# Shaping a minibinder for a bacterial CULT domain

The surface this binder covers is a stretch of beta strands and their bordering loops on a bacterial CULT domain-containing protein. The strands offer aromatic and other hydrophobic side chains, while the loops add exposed backbone groups that can form hydrogen bonds. The binder is a helical miniprotein of 92 residues. None of these binders has been made or assayed, so every structure and binding effect here is a prediction.

Target sequence: MSSTITTTRTARVDRTPLLLREPRSSGGAGLPDTAPGDETEVKDAAPLVCRRCRTVITGRDQAIVVNDAHLHAFFNPAGVVYEIRCFRQAPGCFIHGRPTTEFTWFNGYSWQFCLCSTCMTHLGWFFSAADFSFYGLIGNRLDAG

Starting binder sequence: MNLREFLEKIKDPEFKREIIDEIIRALRRLFPKVREMARKRGLNWTEEDLEKAIEALEEVAEKDPREFMIFYFNPEDLDMVLYIIYVLLSLI

A model of the two together, with the target as the first chain:
Amino acid sequence: MSSTITTTRTARVDRTPLLLREPRSSGGAGLPDTAPGDETEVKDAAPLVCRRCRTVITGRDQAIVVNDAHLHAFFNPAGVVYEIRCFRQAPGCFIHGRPTTEFTWFNGYSWQFCLCSTCMTHLGWFFSAADFSFYGLIGNRLDAG
Amino acid sequence: MNLREFLEKIKDPEFKREIIDEIIRALRRLFPKVREMARKRGLNWTEEDLEKAIEALEEVAEKDPREFMIFYFNPEDLDMVLYIIYVLLSLI
């Protein structure tokens, strides 16, 4: 983990899957908070695949909210912007390395590298704490399946 | 090459040596940028630190070749280079 020095407070997690969340946001009125352009009912794990090799990594039904957002933008010290999306499970990932808190973007969580289980492309990080874990995946390294 | 194919090929000592040499060349090439990334995080790495990390890498690769496979598949990933140098120096 390589960019943000954060405060000591543990990152907040909304364990409700994004697709199953209460449709009303704090400022919204009555409409589902769903992805744009797909107004049909989402009944399956619409897959997200590795952009390089098309291995299924996770699904849209696995999307979660952490620190009040599903999508986060983080910078590493070289100025690379990672747009990170949070997922509860990502069975297509291979987790590599010893857990470390060094420079974690999510206070209270250790991280390990998360790679495509087939082609080993760096897809993001696996974040873990005593009672919860999630995947932070780099959005532009995934495609709709 | 996928992970399965890599794990079979890495059993060949000549392939393993070639990969280790490629990784070392990448570490040397990327070190100036990674050194600056480390400095922004309070780590003041020197050229001597790089040489120590390379020595540790050769020793690690003999014990568990899987420890360096992430570099083979992601040779330009500065965050991975920073991480592995950090880990290698912690072994000294």

At the outset, the binder's fourth helix lies against the target's Phe94, His96, Phe113, Leu115 and Met120. The following loop hydrogen-bonds to the target around His122, and the fifth helix reaches target residues including Asn76, Tyr82 and Trp111. The binder's second helix meets the target's Pro77 loop, and its N-terminus sits beside the target's Thr118.

Each variant is made from, and compared with, the working design, the most favorable one up to that point. Substitutions carry forward only when their variant takes over that role.

## 1. Leu82 to Met

Changing the binder's Leu82 to Met makes predicted binding stronger. The leucine, in the fifth helix, has no consistent contact with the target, whereas the methionine rests against the target's Phe103. Methionine is longer, unbranched and flexible, which plausibly lets it reach a ring that leucine cannot. This variant becomes the working design.

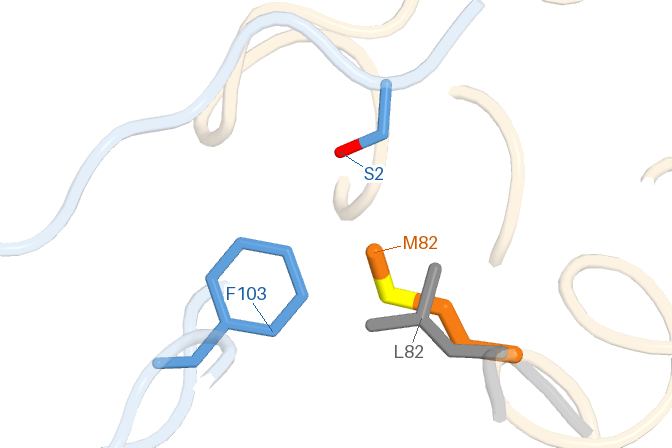
Leu82 to Met near the target's Ser2 and Phe103, with the old side chain in gray, the new one in orange and target residues in blue. Each close-up shows one of several predicted models, with close polar atoms joined by dashes; the text counts only contacts that most of the models share.

## 2. Arg41 to Ile, Ile70 to Thr

With Arg41 changed to Ile and Ile70 to Thr, predicted affinity falls sharply, and the binder can no longer be placed reliably. In the working design, Arg41 extends from the second helix to the target's Pro77 and Phe103, while Ile70 nestles against the target's His96, Phe113 and Leu115. Isoleucine lacks arginine's reach, and threonine brings a hydroxyl to a largely hydrophobic patch. Either could be responsible, and neither is kept.

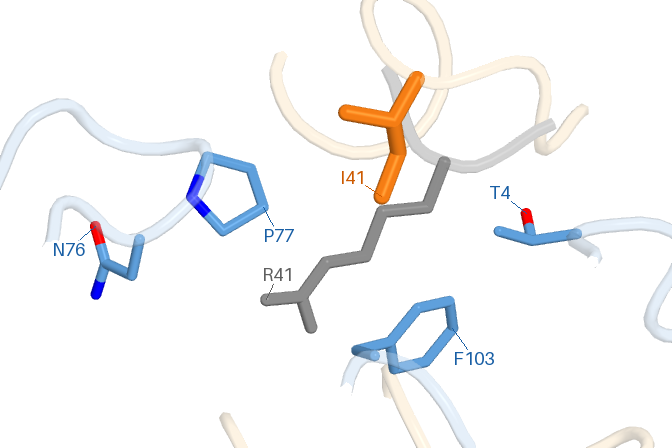
Arg41 to Ile, overlaid on the earlier design's pose, with the target's Asn76, Pro77 and Phe103.

## 3. Leu43 to Glu, Glu67 to Lys, Asp79 to Ser

Computed binding goes down steeply when Leu43 becomes Glu, Glu67 becomes Lys and Asp79 becomes Ser. Loop position 43 makes no lasting target contact in either form. Glu67 has a backbone hydrogen bond with the target's His96, which the lysine only grazes. Asp79 hydrogen-bonds to the target's Asn76 and Tyr82; serine keeps the Tyr82 bond and touches Val80, but lets go of Asn76 and Phe113.

The binder also shifts, bringing its Met69 to the target's His96 while losing contact with Thr118 and Ala78. The missing hydrogen bonds are a likely cost, though the substitutions cannot be judged separately.

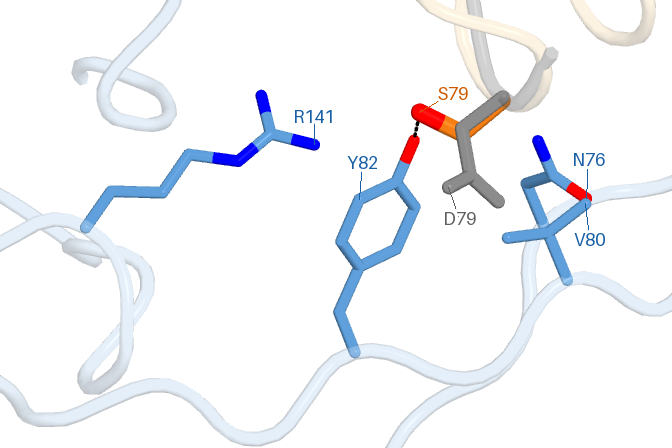
Asp79 to Ser with the target's Asn76, Val80, Tyr82 and Arg141, the old binder overlaid on the new pose.

## 4. Asn74 to His, Met80 to Phe

The modelled interface deteriorates badly with Asn74 changed to His and Met80 to Phe. From the loop after the fourth helix, Asn74 hydrogen-bonds to the backbone of the target's Met120 and His122. Histidine retains only the Met120 bond. Phe80, in the fifth helix, touches the same target residues as the methionine, Phe113 and His122.

Elsewhere, the binder's Lys40 leaves the target's Pro77, and its Met69 leaves Met120. The bulkier rings may keep the binder from seating closely. Both are dropped.

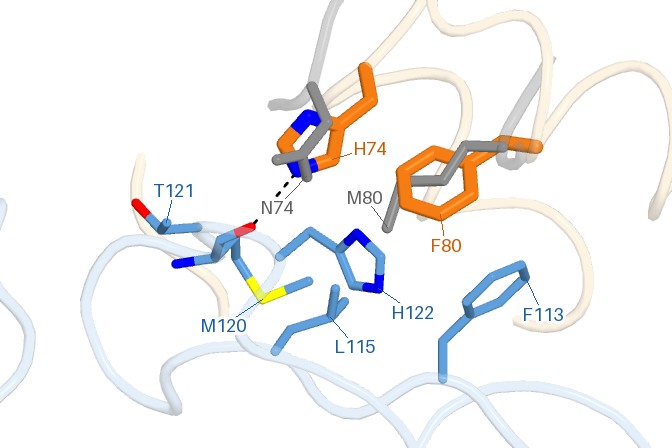
Asn74 to His and Met80 to Phe, with the target's Phe113, Leu115, Met120, Thr121 and His122.

## 5. Leu3 to Ala, Glu67 to Trp

Replacing Leu3 with Ala and Glu67 with Trp is expected to hurt binding considerably. Leu3, in the first helix, lies against the target's Phe94 and Met120, and its backbone hydrogen-bonds to that of Thr118. The small alanine merely touches Thr118. Tryptophan gives up Glu67's bond with the target's His96 and finds no stable partner.

The binder moves, and its Asn2, Met69 and Ile70 lose the target's Thr118, Phe94 and Phe113, respectively. Shrinking one side chain and enlarging the other seems to loosen this whole side.

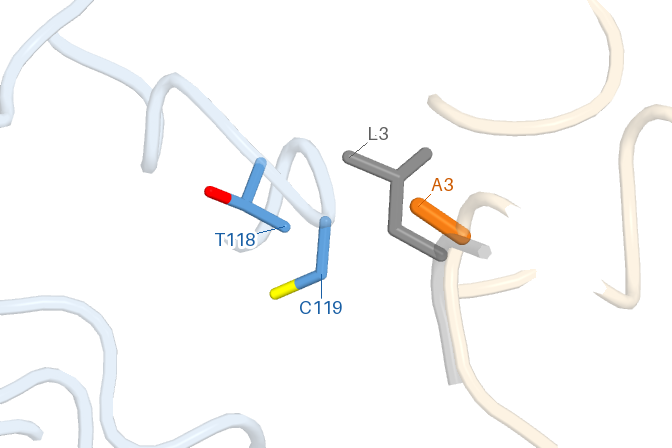
Leu3 to Ala beside the target's Thr118 and Cys119, the old binder overlaid on the new pose.

## 6. Arg41 to Ile, Asp77 to His, Tyr83 to Val

This variant changes Arg41 to Ile, Asp77 to His and Tyr83 to Val, and predicted binding is much weaker, with no dependable placement of the binder. The original residues all meet the target: Arg41 at Pro77 and Phe103, Asp77 through a hydrogen bond to His122, and Tyr83 against Trp111 and Phe113. Removing a long side chain, a carboxylate and an aromatic ring probably disturbs several footholds together. Ile41 also appears in variant 2, but its own effect is not isolated in either.

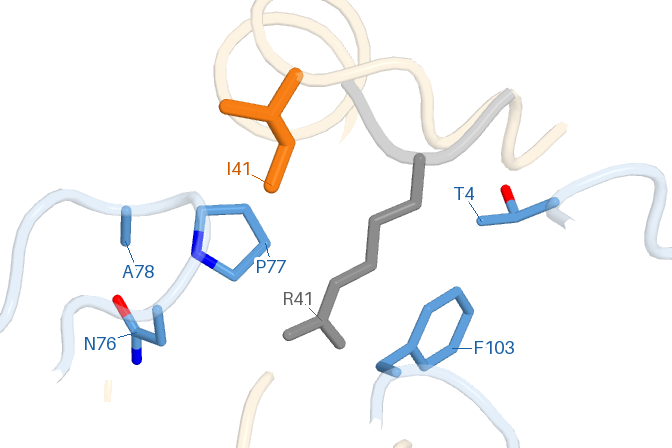
Arg41 to Ile, overlaid on the earlier design's pose, near the target's Asn76, Pro77, Ala78 and Phe103.

## 7. Leu3 to Ile, Phe73 to Leu

Leu3 to Ile together with Phe73 to Leu produces a large fall in predicted affinity. Isoleucine still touches the target's Met120 but loses Phe94 and the backbone bond to Thr118. Position 73, in the fourth helix, meets the target's Met120 with either side chain, and the binder's Glu67 loses its bond with His96. Both swaps preserve hydrophobicity, so shape is the likelier issue: isoleucine branches close to the backbone, and leucine offers less surface than phenylalanine.

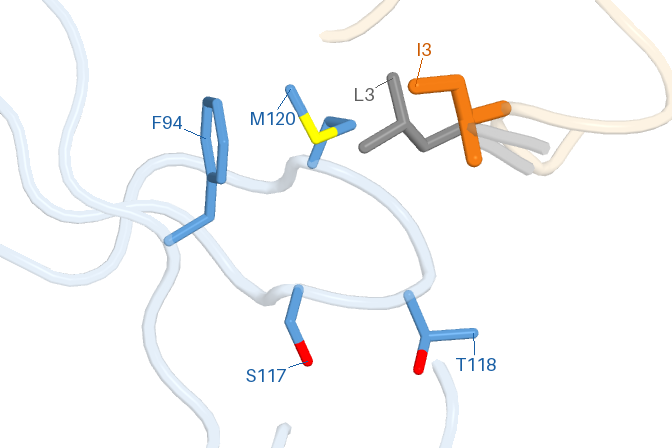
Leu3 to Ile with the target's Phe94, Ser117, Thr118 and Met120.

## 8. Lys40 to Phe

On its own, Lys40 to Phe makes computed binding go down. This second-helix lysine lies along the target's Pro77 and donates a hydrogen bond to its backbone. Phenylalanine keeps the surface contact, but its side chain has no donor, which probably accounts for the decline. The working design retains Lys40.

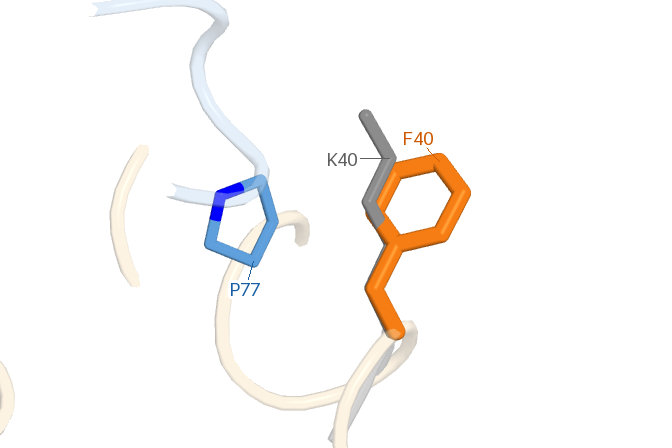
Lys40 to Phe beside the target's Pro77.

## 9. Asn74 to Leu

The single substitution Asn74 to Leu weakens predicted binding greatly and leaves the binder's position uncertain. Leucine is close to asparagine in size, but cannot supply its hydrogen bonds to the backbone of the target's Met120 and His122. Together with the histidine in variant 4, this suggests that the site needs a compact amide able to engage both backbone groups.

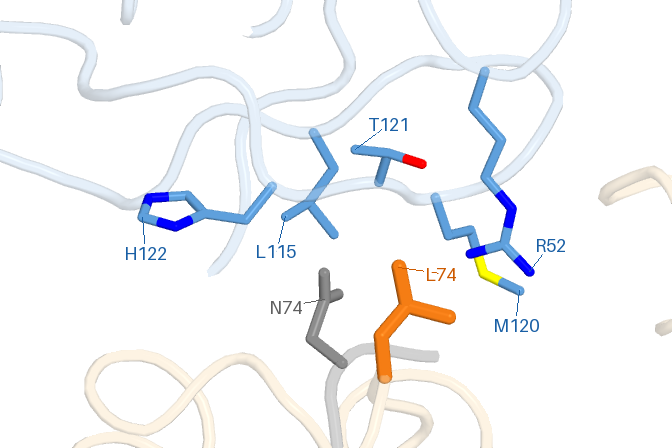
Asn74 to Leu with the target's Arg52, Leu115, Met120, Thr121 and His122.

## 10. Leu3 to Phe, Tyr83 to His

When Leu3 becomes Phe and Tyr83 becomes His, predicted affinity rises. Phe3 preserves the contacts with the target's Phe94 and Met120, along with the backbone bond to Thr118. His83 lies against the target's Trp111 and Phe113, as the tyrosine does, while the binder's Met82 loses touch with Phe103.

These contacts do not explain the gain. One or both new rings may simply fit their surroundings better. Both substitutions enter the working design.

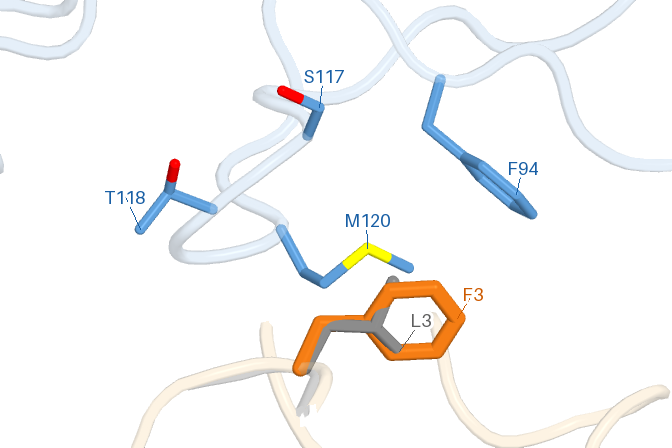
Leu3 to Phe with the target's Phe94, Ser117, Thr118 and Met120.

## 11. Arg17 to Gln, Ile19 to Ala, Phe73 to Arg

The modelled interface improves with Arg17 changed to Gln, Ile19 to Ala and Phe73 to Arg. Positions 17 and 19, in the second helix, have no persistent target contact before or after. Arg73 keeps phenylalanine's contact with the target's Met120, hydrogen-bonds to the backbone of Cys119, and lies against Arg52, with which it forms a backbone hydrogen bond. The new bonds may outweigh the closeness of two positive charges.

The binder settles differently. Its Arg66 meets the target's Phe94, Glu67 hydrogen-bonds to His96, and Met69 touches Cys119, while its N-terminus loses contacts with Thr118 and Phe94. Arg73 is the most visible candidate for the gain, but the other substitutions could act through the fold. All three carry forward.

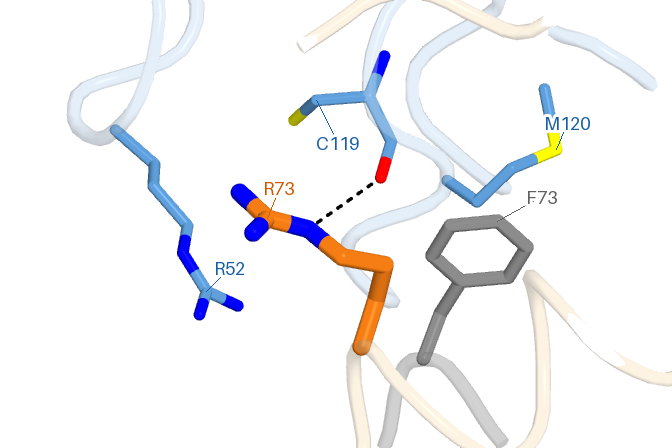
Phe73 to Arg with the target's Arg52, Cys119 and Met120.

## 12. Asn2 to Ser, Lys40 to Arg, Met69 to Ile

Predicted binding is far weaker after changing Asn2 to Ser, Lys40 to Arg and Met69 to Ile. Position 2 only brushes the target's Thr118 either way. Arg40 loses the hydrogen bond to the target's Pro77, and Ile69 keeps Met120 but no longer reaches Cys119.

The binder's Phe3 and Met37 gain contacts, but its Arg66, Glu67 and Ile70 lose their hold on the target's Phe94, His96 and Met120, respectively. A branched residue at 69 may unsettle the fourth helix, although this combination cannot establish that.

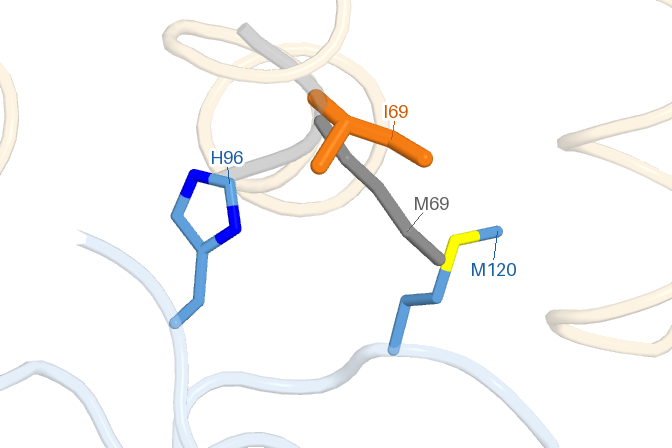
Met69 to Ile with the target's His96 and Met120, the old binder overlaid on the new pose.

## 13. Lys40 to Gly

Lys40 to Gly is expected to hurt binding severely. Both the hydrogen bond and the surface contact with the target's Pro77 disappear, leaving only a faint touch on Phe103. The binder's Met37 picks up Pro77 and its Phe3 regains the Thr118 bond, without making up the loss. Glycine removes contact that phenylalanine preserves in variant 8 and may also destabilize the helix, which would fit the larger penalty.

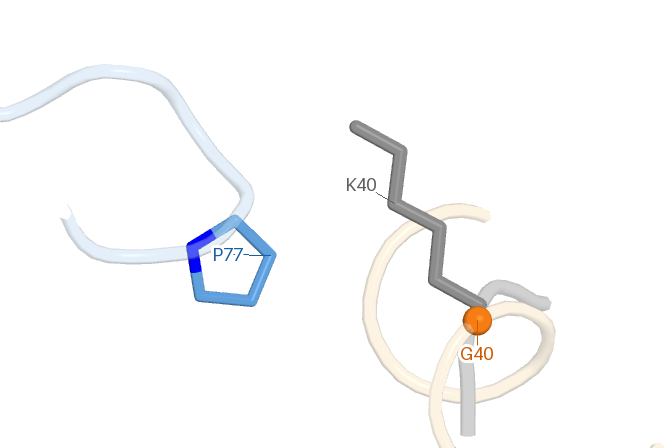
Lys40 to Gly beside the target's Pro77.

## 14. Lys40 to Arg, Met69 to Phe

Pairing Lys40 to Arg with Met69 to Phe makes predicted affinity fall. Here Arg40 keeps the hydrogen bond to the target's Pro77 backbone, but lacks lysine's close fit against that residue. Phe69 retains the target's Cys119 and Met120, and the binder's Asn2 regains Thr118. The bond alone may therefore be insufficient at position 40, or the rigid ring may suit position 69 less well than methionine. Neither substitution is adopted.

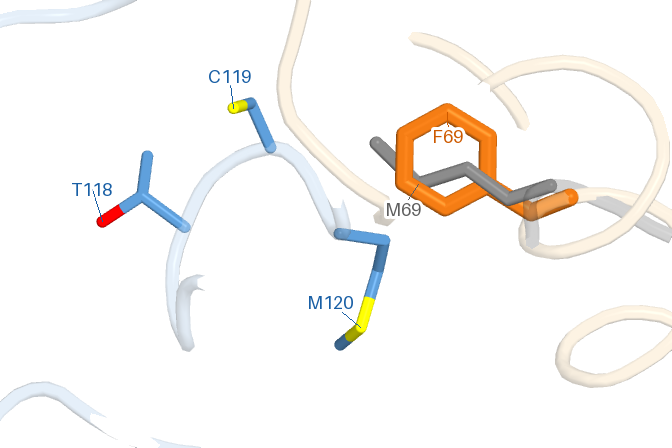
Met69 to Phe with the target's Thr118, Cys119 and Met120.

## 15. Glu67 to Val, Leu78 to His

Computed binding drops a long way with Glu67 changed to Val and Leu78 to His. Valine's short, nonpolar side chain cannot reproduce the hydrogen bond to the target's His96 and scarcely reaches it. Leu78, in the fifth helix, only skims the target's Ala78 and Val80, and histidine loses even that. The His96 bond also vanishes with lysine or tryptophan at 67, making it a reasonable suspect, though each case includes other substitutions.

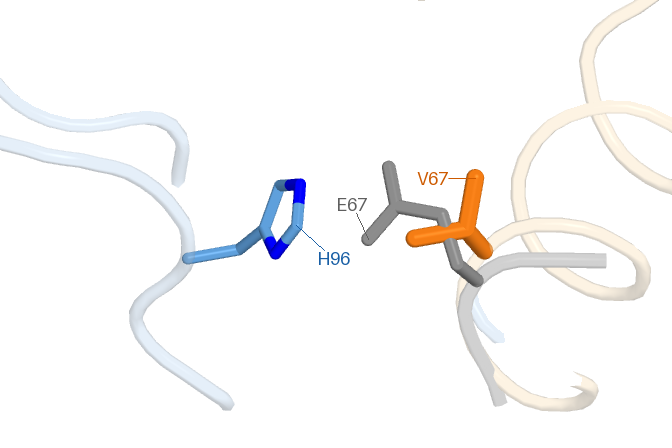
Glu67 to Val beside the target's His96.

## 16. Lys40 to Val, Asp77 to Leu, His83 to Ala

With Lys40 changed to Val, Asp77 to Leu and His83 to Ala, the modelled interface deteriorates drastically, and no trustworthy binding arrangement emerges. In the working design, Lys40 bonds to the target's Pro77 backbone. Asp77 hydrogen-bonds to the target's His122 and forms a salt bridge with Arg141, while His83 hydrogen-bonds to His96 and rests against Phe113. None of the nonpolar replacements can supply these polar interactions, which likely explains the result. The working design stays unchanged.

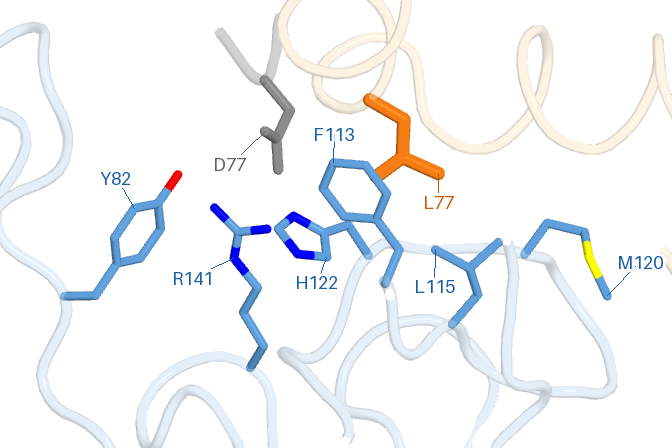
Asp77 to Leu, overlaid on the earlier design's pose, with target residues including Tyr82, His122 and Arg141.

## The final design

The best design overall is variant 11, which carries Leu3 to Phe, Arg17 to Gln, Ile19 to Ala, Phe73 to Arg, Leu82 to Met and Tyr83 to His. Its predicted binding is far stronger than the starting binder's, and its interface is modelled with confidence.

Final binder sequence: MNFREFLEKIKDPEFKQEAIDEIIRALRRLFPKVREMARKRGLNWTEEDLEKAIEALEEVAEKDPREFMIFYRNPEDLDMVMHIIYVLLSLI

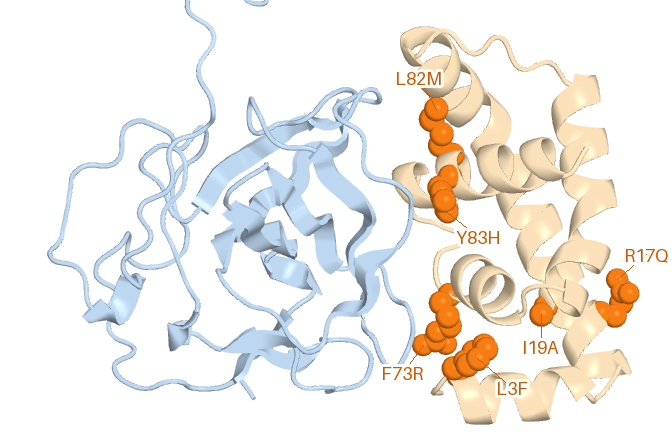
The whole final complex, with the target in pale blue, the binder in pale orange and side chains that differ from the start as orange spheres.

## What this target wants

The predictions favor a hydrophobic center surrounded by well-placed polar groups. The binder's Met69, Ile70 and Met80 supply that center, together covering the target's Phe113, Leu115 and Met120. Phe3 and Met82 arrive in improving variants, but neither holds a steady target contact in the final model.

The clearest preferences, supported by single substitutions, are a compact amide at binder position 74 for the target's Met120 and His122 backbone, and lysine at 40 to both lie against Pro77 and bond to it. Evidence from combined changes favors acidic residues at 67 for the target's His96, at 77 for His122 and Arg141, and at 79 for Asn76 and Tyr82. It also supports long arginines at 41 and 73, reaching the target's Phe103 and Cys119 respectively, and a polar ring at 83 beside His96 and Phe113.

The models argue against trading these hydrogen-bonding side chains for hydrophobic ones, or stripping away the side chain at 40. Even conservative swaps deserve caution, since variants with isoleucine at 3 or 69, or arginine at 40, all have weaker predicted binding.